Interviewer: The target is a VapC45 PIN-like domain-containing protein from Hyphomicrobiales: MKLLVDHNLSPAIARALQPLYPDHTFQALKDRFPPDTSDVDWMTELDRESGWAVLTKDLRIQSRPHERLALDRSKIVFFFLEGAWRKYSVPEAAARLIRLVPLMAKTVDIADRGRFALPINAGSKLRPHRD

The starting binder is this nanobody: DVQLQESGGGSVQAGGSLTLSCTASGLTFRRYISGWYRQAPGKERELIATIAARGFTIYKDSVQGRFIITRDNTGDNTKSTVTLQMNRLKPEDTAVYYCNTENRATGKETWGQGTRVTVSS

Structure prediction before any mutation:
């Protein structure tokens, strides 16, 4: 799995996960793309390669017409950190994400696109992301 | 201030082609996104084509393969012309077409006046 950590999340998350999962790739958007790269540009760039997923807090990615059009046309899996995720410190989020990497990787292997709410607990099922 | 001048609309028979043009002037920034929207009578305005700041193009399903968006910047980047080549036009493509340019750093949008396209059977 190749996972891009969105700019609304700490780059430290990607850096913390990488040593624990050497067979996967974790990149922060801030480390991969120049400052001020638009969402349309980096989504389009990622879509040129297979196997990318994006981890994000999102609420606004779908509210802008160009981003929505890019999202609807892309073959990218999105994992959304909703609800209780927004209350966690970076270390607490990273600790939970360590346990969820296998679920995310399996999802990317099966689906070529989709928008999922990431569960708090590794034993829980993925749910479709709602607007 | 950015100003947009649209041209190229009109009437055409089904199966015909039209080219819409949108010239932006007063550009003072390098990172902008442009697109074409259309609004048919009694319908909401819809985004049908995007050209991203890095030049990638994205199309709505209803126009994919028939419409081509391109952009040509002048040498000093103070002017930009965005073109929509519309091929194999259908009566369903009848709408007012609007070009749009957005400064991606600020989110500020500029809209064209609207260009009527009528496709008769």
């Amino acid at each position: 799995m190749k996972l891009l950590v969105d700019h609304n999340l700490s780059p430290a998350i990607a850096r913390a996960l990488q040593p624990l999962y050497p067979d996967h790739t974790f990149q922060a958007l801030k480390d991969r793309f120049p400052p001020d790269t638009s969402d349309v540009d980096w989504m389009t760039e990622l879509d040129r390669e297979s196997g990318w997923a994006v981890l994000t807090k999102d609420l606004r990615i779908q509210s802008r017409p160009h981003e929505r059009l890019a999202l609807d046309r892309s073959k990218i899996v999105f994992f959304f950190l909703e609800g209780a995720w927004r209350k966690y410190s970076v270390p607490e989020a990273a600790a939970r994400l360590i346990r969820l990497v296998p679920l995310m990787a399996k999802t990317v292997d099966i689906a070529d696109r989709g928008r999922f709410a990431l569960p708090i607990n590794a034993g829980s099922k993925l749910r479709p992301h709602r607007d | 201030d950015v100003q947009l001048q649209e041209s190229g609309g009109g009437s055409v028979q089904a199966g015909g082609s039209l080219t819409l043009s949108c010239t932006a002037s007063g550009l003072t920034f390098r990172r902008y996104i442009s697109g074409w929207y259309r609004q048919a009578p009694g319908k909401e305005r819809e985004l049908i084509a995007t050209i991203a700041a890095r030049g990638f193009t994205i199309y709505k399903d209803s126009v994919q393969g028939r419409f081509i968006i391109t952009r040509d910047n002048t040498g000093d980047n103070t002017k930009s012309t965005v073109t929509l080549q519309m091929n194999r036009l259908k009566p369903e493509d009848t709408a007012v077409y609007y070009c749009n340019t957005e400064n991606r750093a600020t989110g500020k949008e500029t809209w064209g006046q609207g260009t009527r396209v009528t496709v008769s059977s």

How does it sit?

Designer: Against a mostly helical surface. Numbering sequentially along each chain, the binder's Ile33, Leu47 and Thr50 gather around target His66. CDR2 stretches from target Val40 and Asp41 across to Leu69 and Arg73, while CDR3 forms salt bridges with target Arg64 and Glu67. All structures and effects on binding here are computed, not measured.

Interviewer: Take A52T, in CDR2, where alanine rests against target Val40. Which binds more tightly, the mutant or the starting design?

Designer: The mutant is predicted to. Thr52 hydrogen-bonds to target Asp41, so the gain probably comes from offering that carboxylate a hydroxyl. This becomes our template, the best design so far.

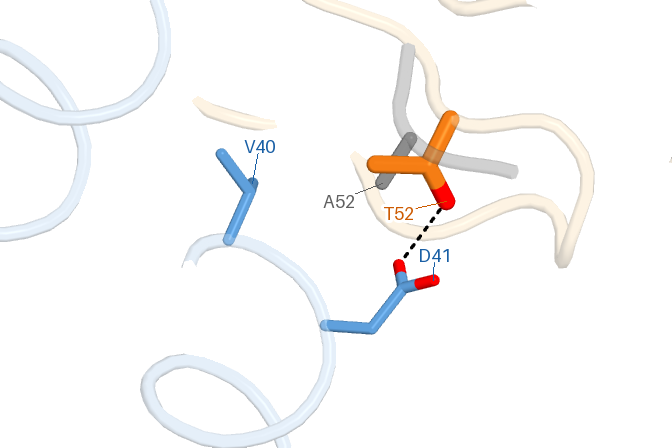
A52T near target Val40 and Asp41, with the old side chain gray, the new one orange and target residues blue. Here and below, any dashes link polar atoms that lie close in one sampled model; the text goes by what most predictions agree on, which may be fewer bonds.

Interviewer: CDR2's Tyr59 hydrogen-bonds through its backbone to target Arg73. Is binding better or worse with Y59E?

Designer: Better, in the prediction, and the template takes the swap. Glu59 makes the same backbone bond, so the contacts don't explain the gain. A negative charge in the neighbourhood of Arg73 may help.

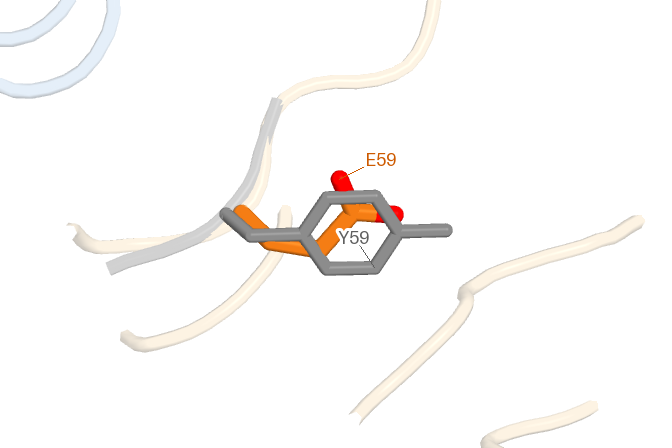
Y59E, with no target residue close enough to draw.

Interviewer: Ile33, in CDR1, packs against target Val40 and His66. What's the verdict on I33L?

Designer: Very unfavourable, with much weaker predicted binding. Leucine touches the same pair, but CDR3 changes. Binder Asn100 gains a hydrogen bond to His66, while Arg104 loses its salt bridge to target Glu67 and binder Glu102 comes close to that acid. Those less favourable charge pairings may be the cost.

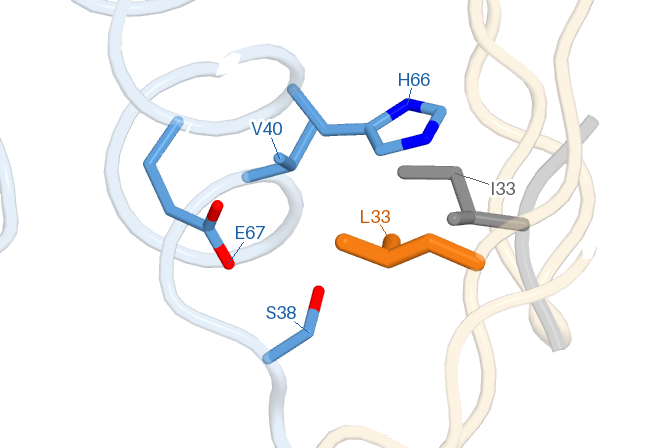
I33L with target Ser38, Val40, His66 and Glu67.

Interviewer: Next door, Ser34 only grazes target His66. Which binds more tightly, S34M or the template?

Designer: The template is expected to. Methionine hardly reaches His66 either, so the effect looks indirect. Again Asn100 gains its bond, Glu102 approaches target Glu67 and the Arg104 bridge disappears. Binder Lys60 also loses contact with target Leu69.

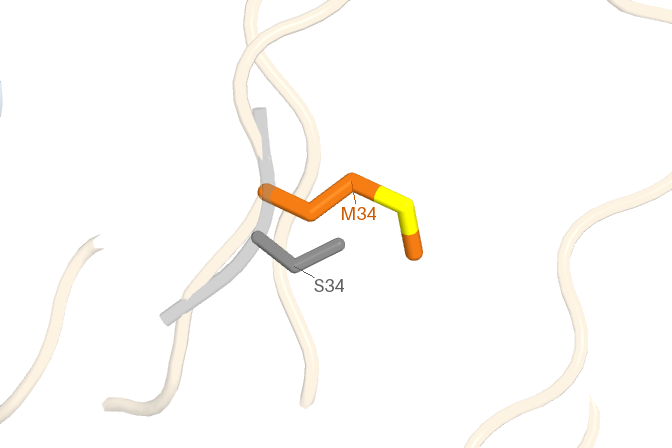
S34M, with no target residue near enough to show.

Interviewer: In the template, CDR3's Glu102 just brushes target His66. Is binding stronger or weaker with E102F?

Designer: Much weaker, as modelled. The ring lies against target Arg64, but binder Ile33 leaves Val40 and Arg104 loses Glu67. Making room for the ring seems to disturb more useful contacts.

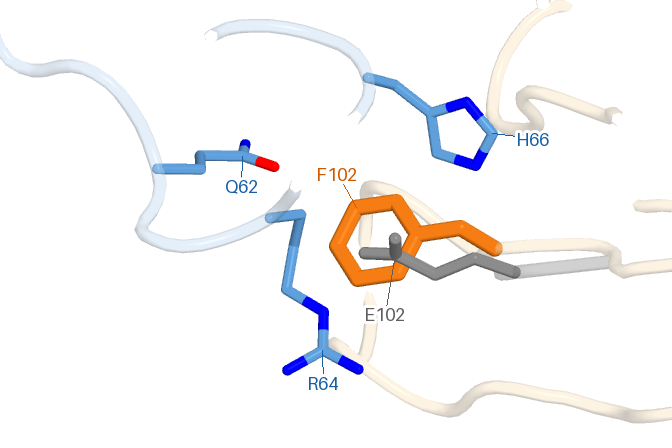
E102F with target Gln62, Arg64 and His66.

Interviewer: What about R54D? That CDR2 arginine lies against target Asp41.

Designer: Unfavourable: predicted binding weakens. Asp54 puts one negative charge beside another, and binder Thr52 loses its packing on target Val40. Repulsion is the likely cause.

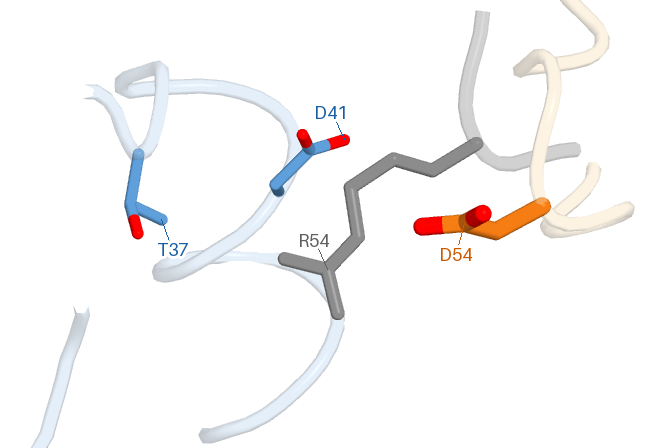
R54D with target Thr37 and Asp41.

Interviewer: Gly35, in CDR1, makes only glancing contact with target His66. How does G35Q compare with the template?

Designer: The template is predicted to bind far more tightly. The mutant has no reliable pose, so I can't describe new contacts. Glycine may leave space that glutamine would crowd.

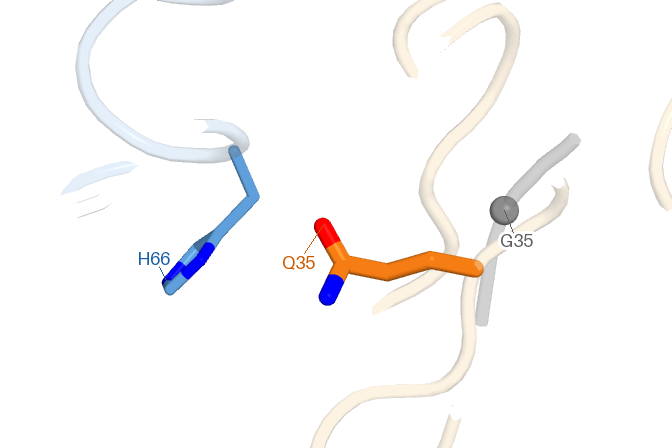
G35Q with target His66.

Interviewer: CDR2's Thr50 both packs against target His66 and hydrogen-bonds to it. Better or worse with T50L?

Designer: Far worse by prediction, with no trustworthy placement on the target. Leucine removes the hydroxyl and adds bulk, and either could matter.

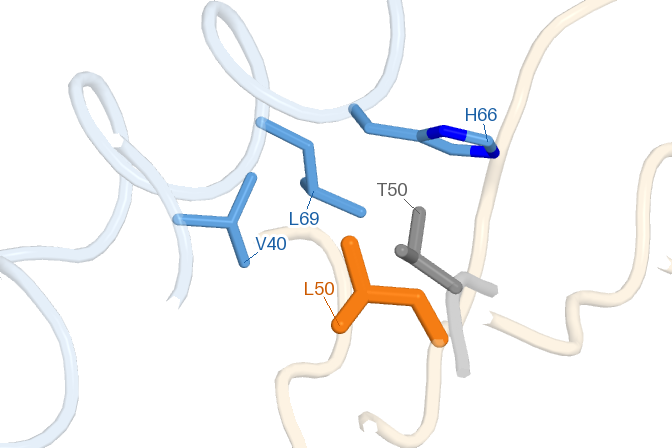
T50L with target Val40, His66 and Leu69.

Interviewer: Consider R54Y/I58F/N100R. Arg54 touches target Asp41, Ile58 packs against Leu69, Ala70 and Arg73, and Asn100 skims His66. What's the verdict?

Designer: Strongly unfavourable for computed binding, and the pose is uncertain. Two new rings and a long, charged side chain may overfill the interface, but I can't blame any single swap.

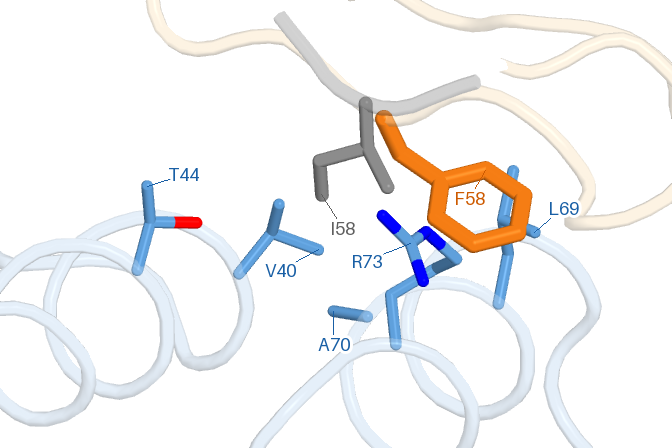
I58F laid onto the earlier design's pose, with target Val40, Thr44, Leu69, Ala70 and Arg73.

Interviewer: In S34V/T52N/R54K, the old serine grazes target His66, the threonine touches Val40 and hydrogen-bonds to Asp41, and the arginine also meets Asp41. Mutant or template?

Designer: The template, by a wide predicted margin. No dependable pose emerges. Two partners of Asp41 change at once, which could matter even though both stay polar, but Val34 could also be responsible.

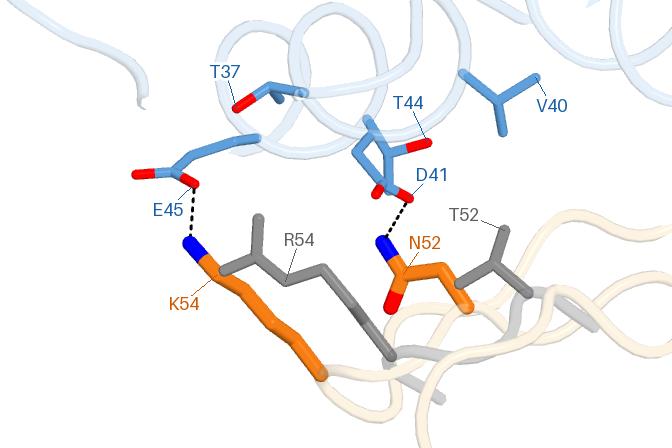
T52N/R54K with target Thr37, Val40, Asp41, Thr44 and Glu45.

Interviewer: I33Q/G35N/T50S changes three neighbours of target His66: Ile33 packs on it and Val40, Gly35 brushes it, and Thr50 hydrogen-bonds to it. Is binding better or worse?

Designer: It's expected to be much worse, again without a settled pose. Serine keeps a hydroxyl, but the set gives up nonpolar packing and fills the space at glycine. Those effects can't be separated here.

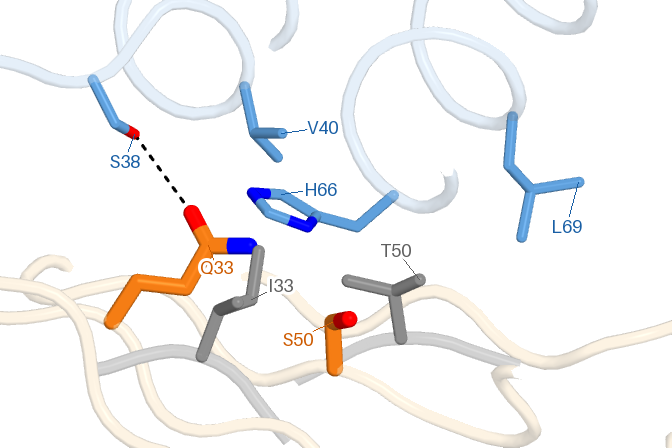
I33Q/T50S with target Ser38, Val40, His66 and Leu69.

Interviewer: Back to Glu59, with its backbone bond to target Arg73. What's the verdict on E59W?

Designer: Unfavourable, with weaker modelled binding. The bond is gone, and tryptophan only skims target Leu69 and Arg73. Since tyrosine and glutamate both allow that bond, the larger ring system may displace the backbone.

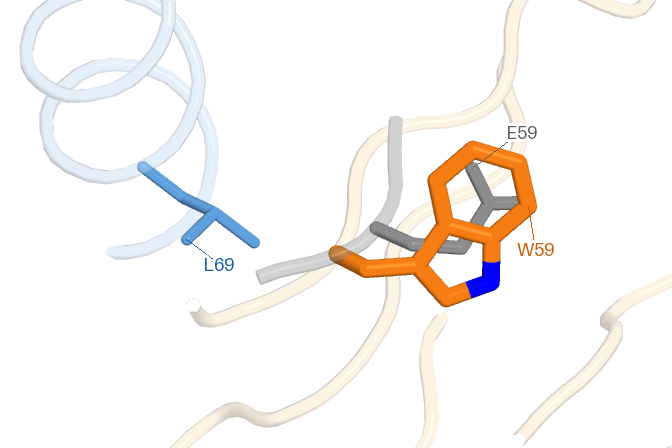
E59W with target Leu69.

Interviewer: T50I replaces the threonine that packs on and hydrogen-bonds to target His66. Which binds more tightly, this mutant or the template?

Designer: The template, by far, in the prediction, and the mutant can't be placed with confidence. Isoleucine keeps threonine's branching yet fares badly, as leucine does. That suggests the site needs the hydroxyl, the smaller size, or both.

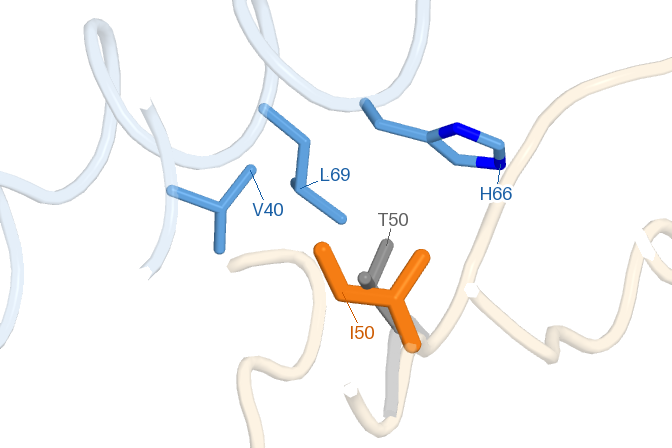
T50I with target Val40, His66 and Leu69.

Interviewer: Ile58, in CDR2, covers target Leu69, Ala70 and Arg73. Better or worse with I58V?

Designer: Neither; predicted binding is about the same, so the template keeps isoleucine. Valine reaches all three residues, and binder Phe56 picks up target Glu45. The extra carbon appears dispensable.

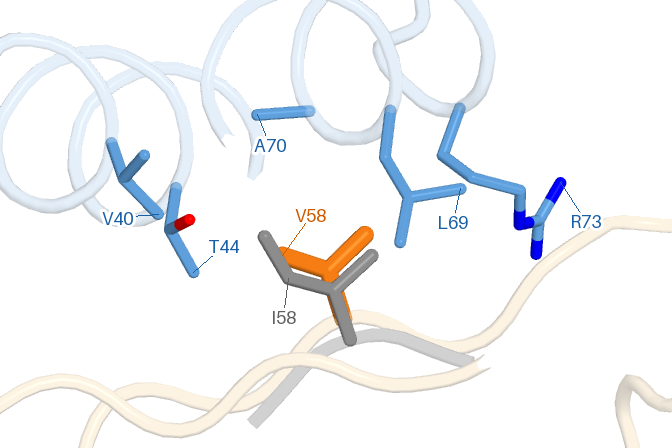
I58V with target Val40, Thr44, Leu69, Ala70 and Arg73.

Interviewer: And I33L/F56S/G107D? Ile33 packs on target Val40 and His66, Phe56 in CDR2 lies against Asp41 and Thr44, and Gly107 in CDR3 has no steady contact.

Designer: Favourable: computed binding improves, and the template takes all three. Leu33 keeps both contacts. Ser56 hydrogen-bonds to Asp41 while still touching Thr44, and Asp107 forms a salt bridge with target Arg64. Binder Asn100 and Glu102 engage His66, and Arg104 packs against Arg64.

I33L alone is predicted to be very costly, but here the bridge from Arg104 to target Glu67 survives. The new polar contacts plausibly drive the gain, though neither F56S nor G107D is tested alone.

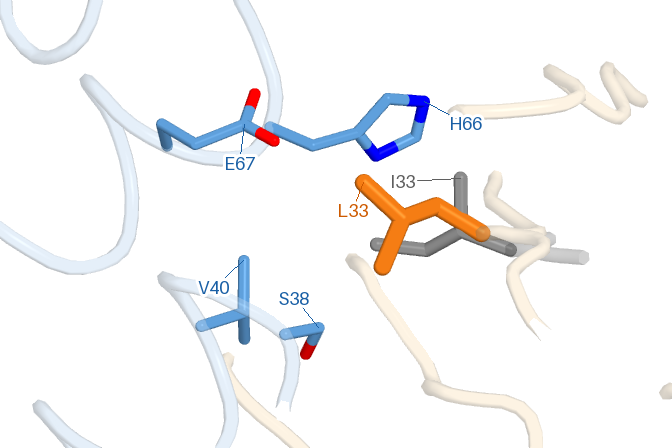
I33L with target Ser38, Val40, His66 and Glu67.

Interviewer: Which design comes out best overall?

Designer: The one carrying I33L/A52T/F56S/Y59E/G107D. It has a confidently modelled interface and is predicted to bind far better than the start: DVQLQESGGGSVQAGGSLTLSCTASGLTFRRYLSGWYRQAPGKERELIATITARGSTIEKDSVQGRFIITRDNTGDNTKSTVTLQMNRLKPEDTAVYYCNTENRATDKETWGQGTRVTVSS

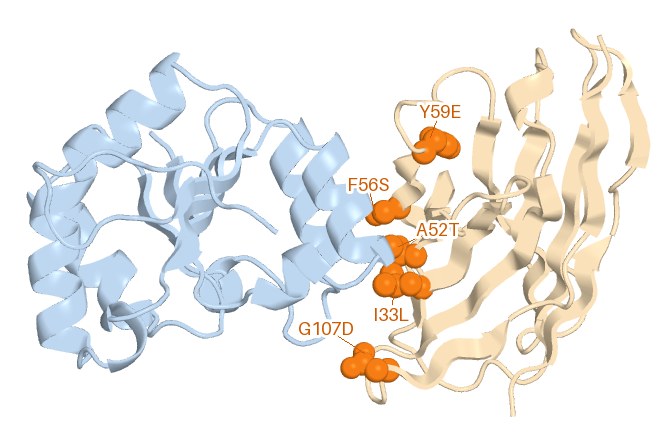
The final complex, with the target pale blue, the binder pale orange and side chains that differ from the start as orange spheres.

Interviewer: So what does this target want from a binder?

Designer: The predictions favor a close fit around target His66: threonine at binder position 50 for the hydrogen bond, glycine at 35, and aliphatic side chains at 33 and 47. Whether leucine suits 33 depends on the accompanying swaps.

At target Asp41, they favor small hydroxyl donors, threonine at 52 and possibly serine at 56, with arginine kept at 54. The patch around target Leu69 accepts isoleucine or valine at 58. Target Arg73 is met by the backbone of Glu59 and a salt bridge from binder Asp61.

In CDR3, the favored design pairs Arg104 with target Glu67 and Asp107 with target Arg64. Every mutant seen to lose the Glu67 bridge has weaker predicted binding, even when it gains a bond to His66. The predictions argue against an acid at 54, larger nonpolar residues at 50, and added bulk at 34, 35, 59 or 102.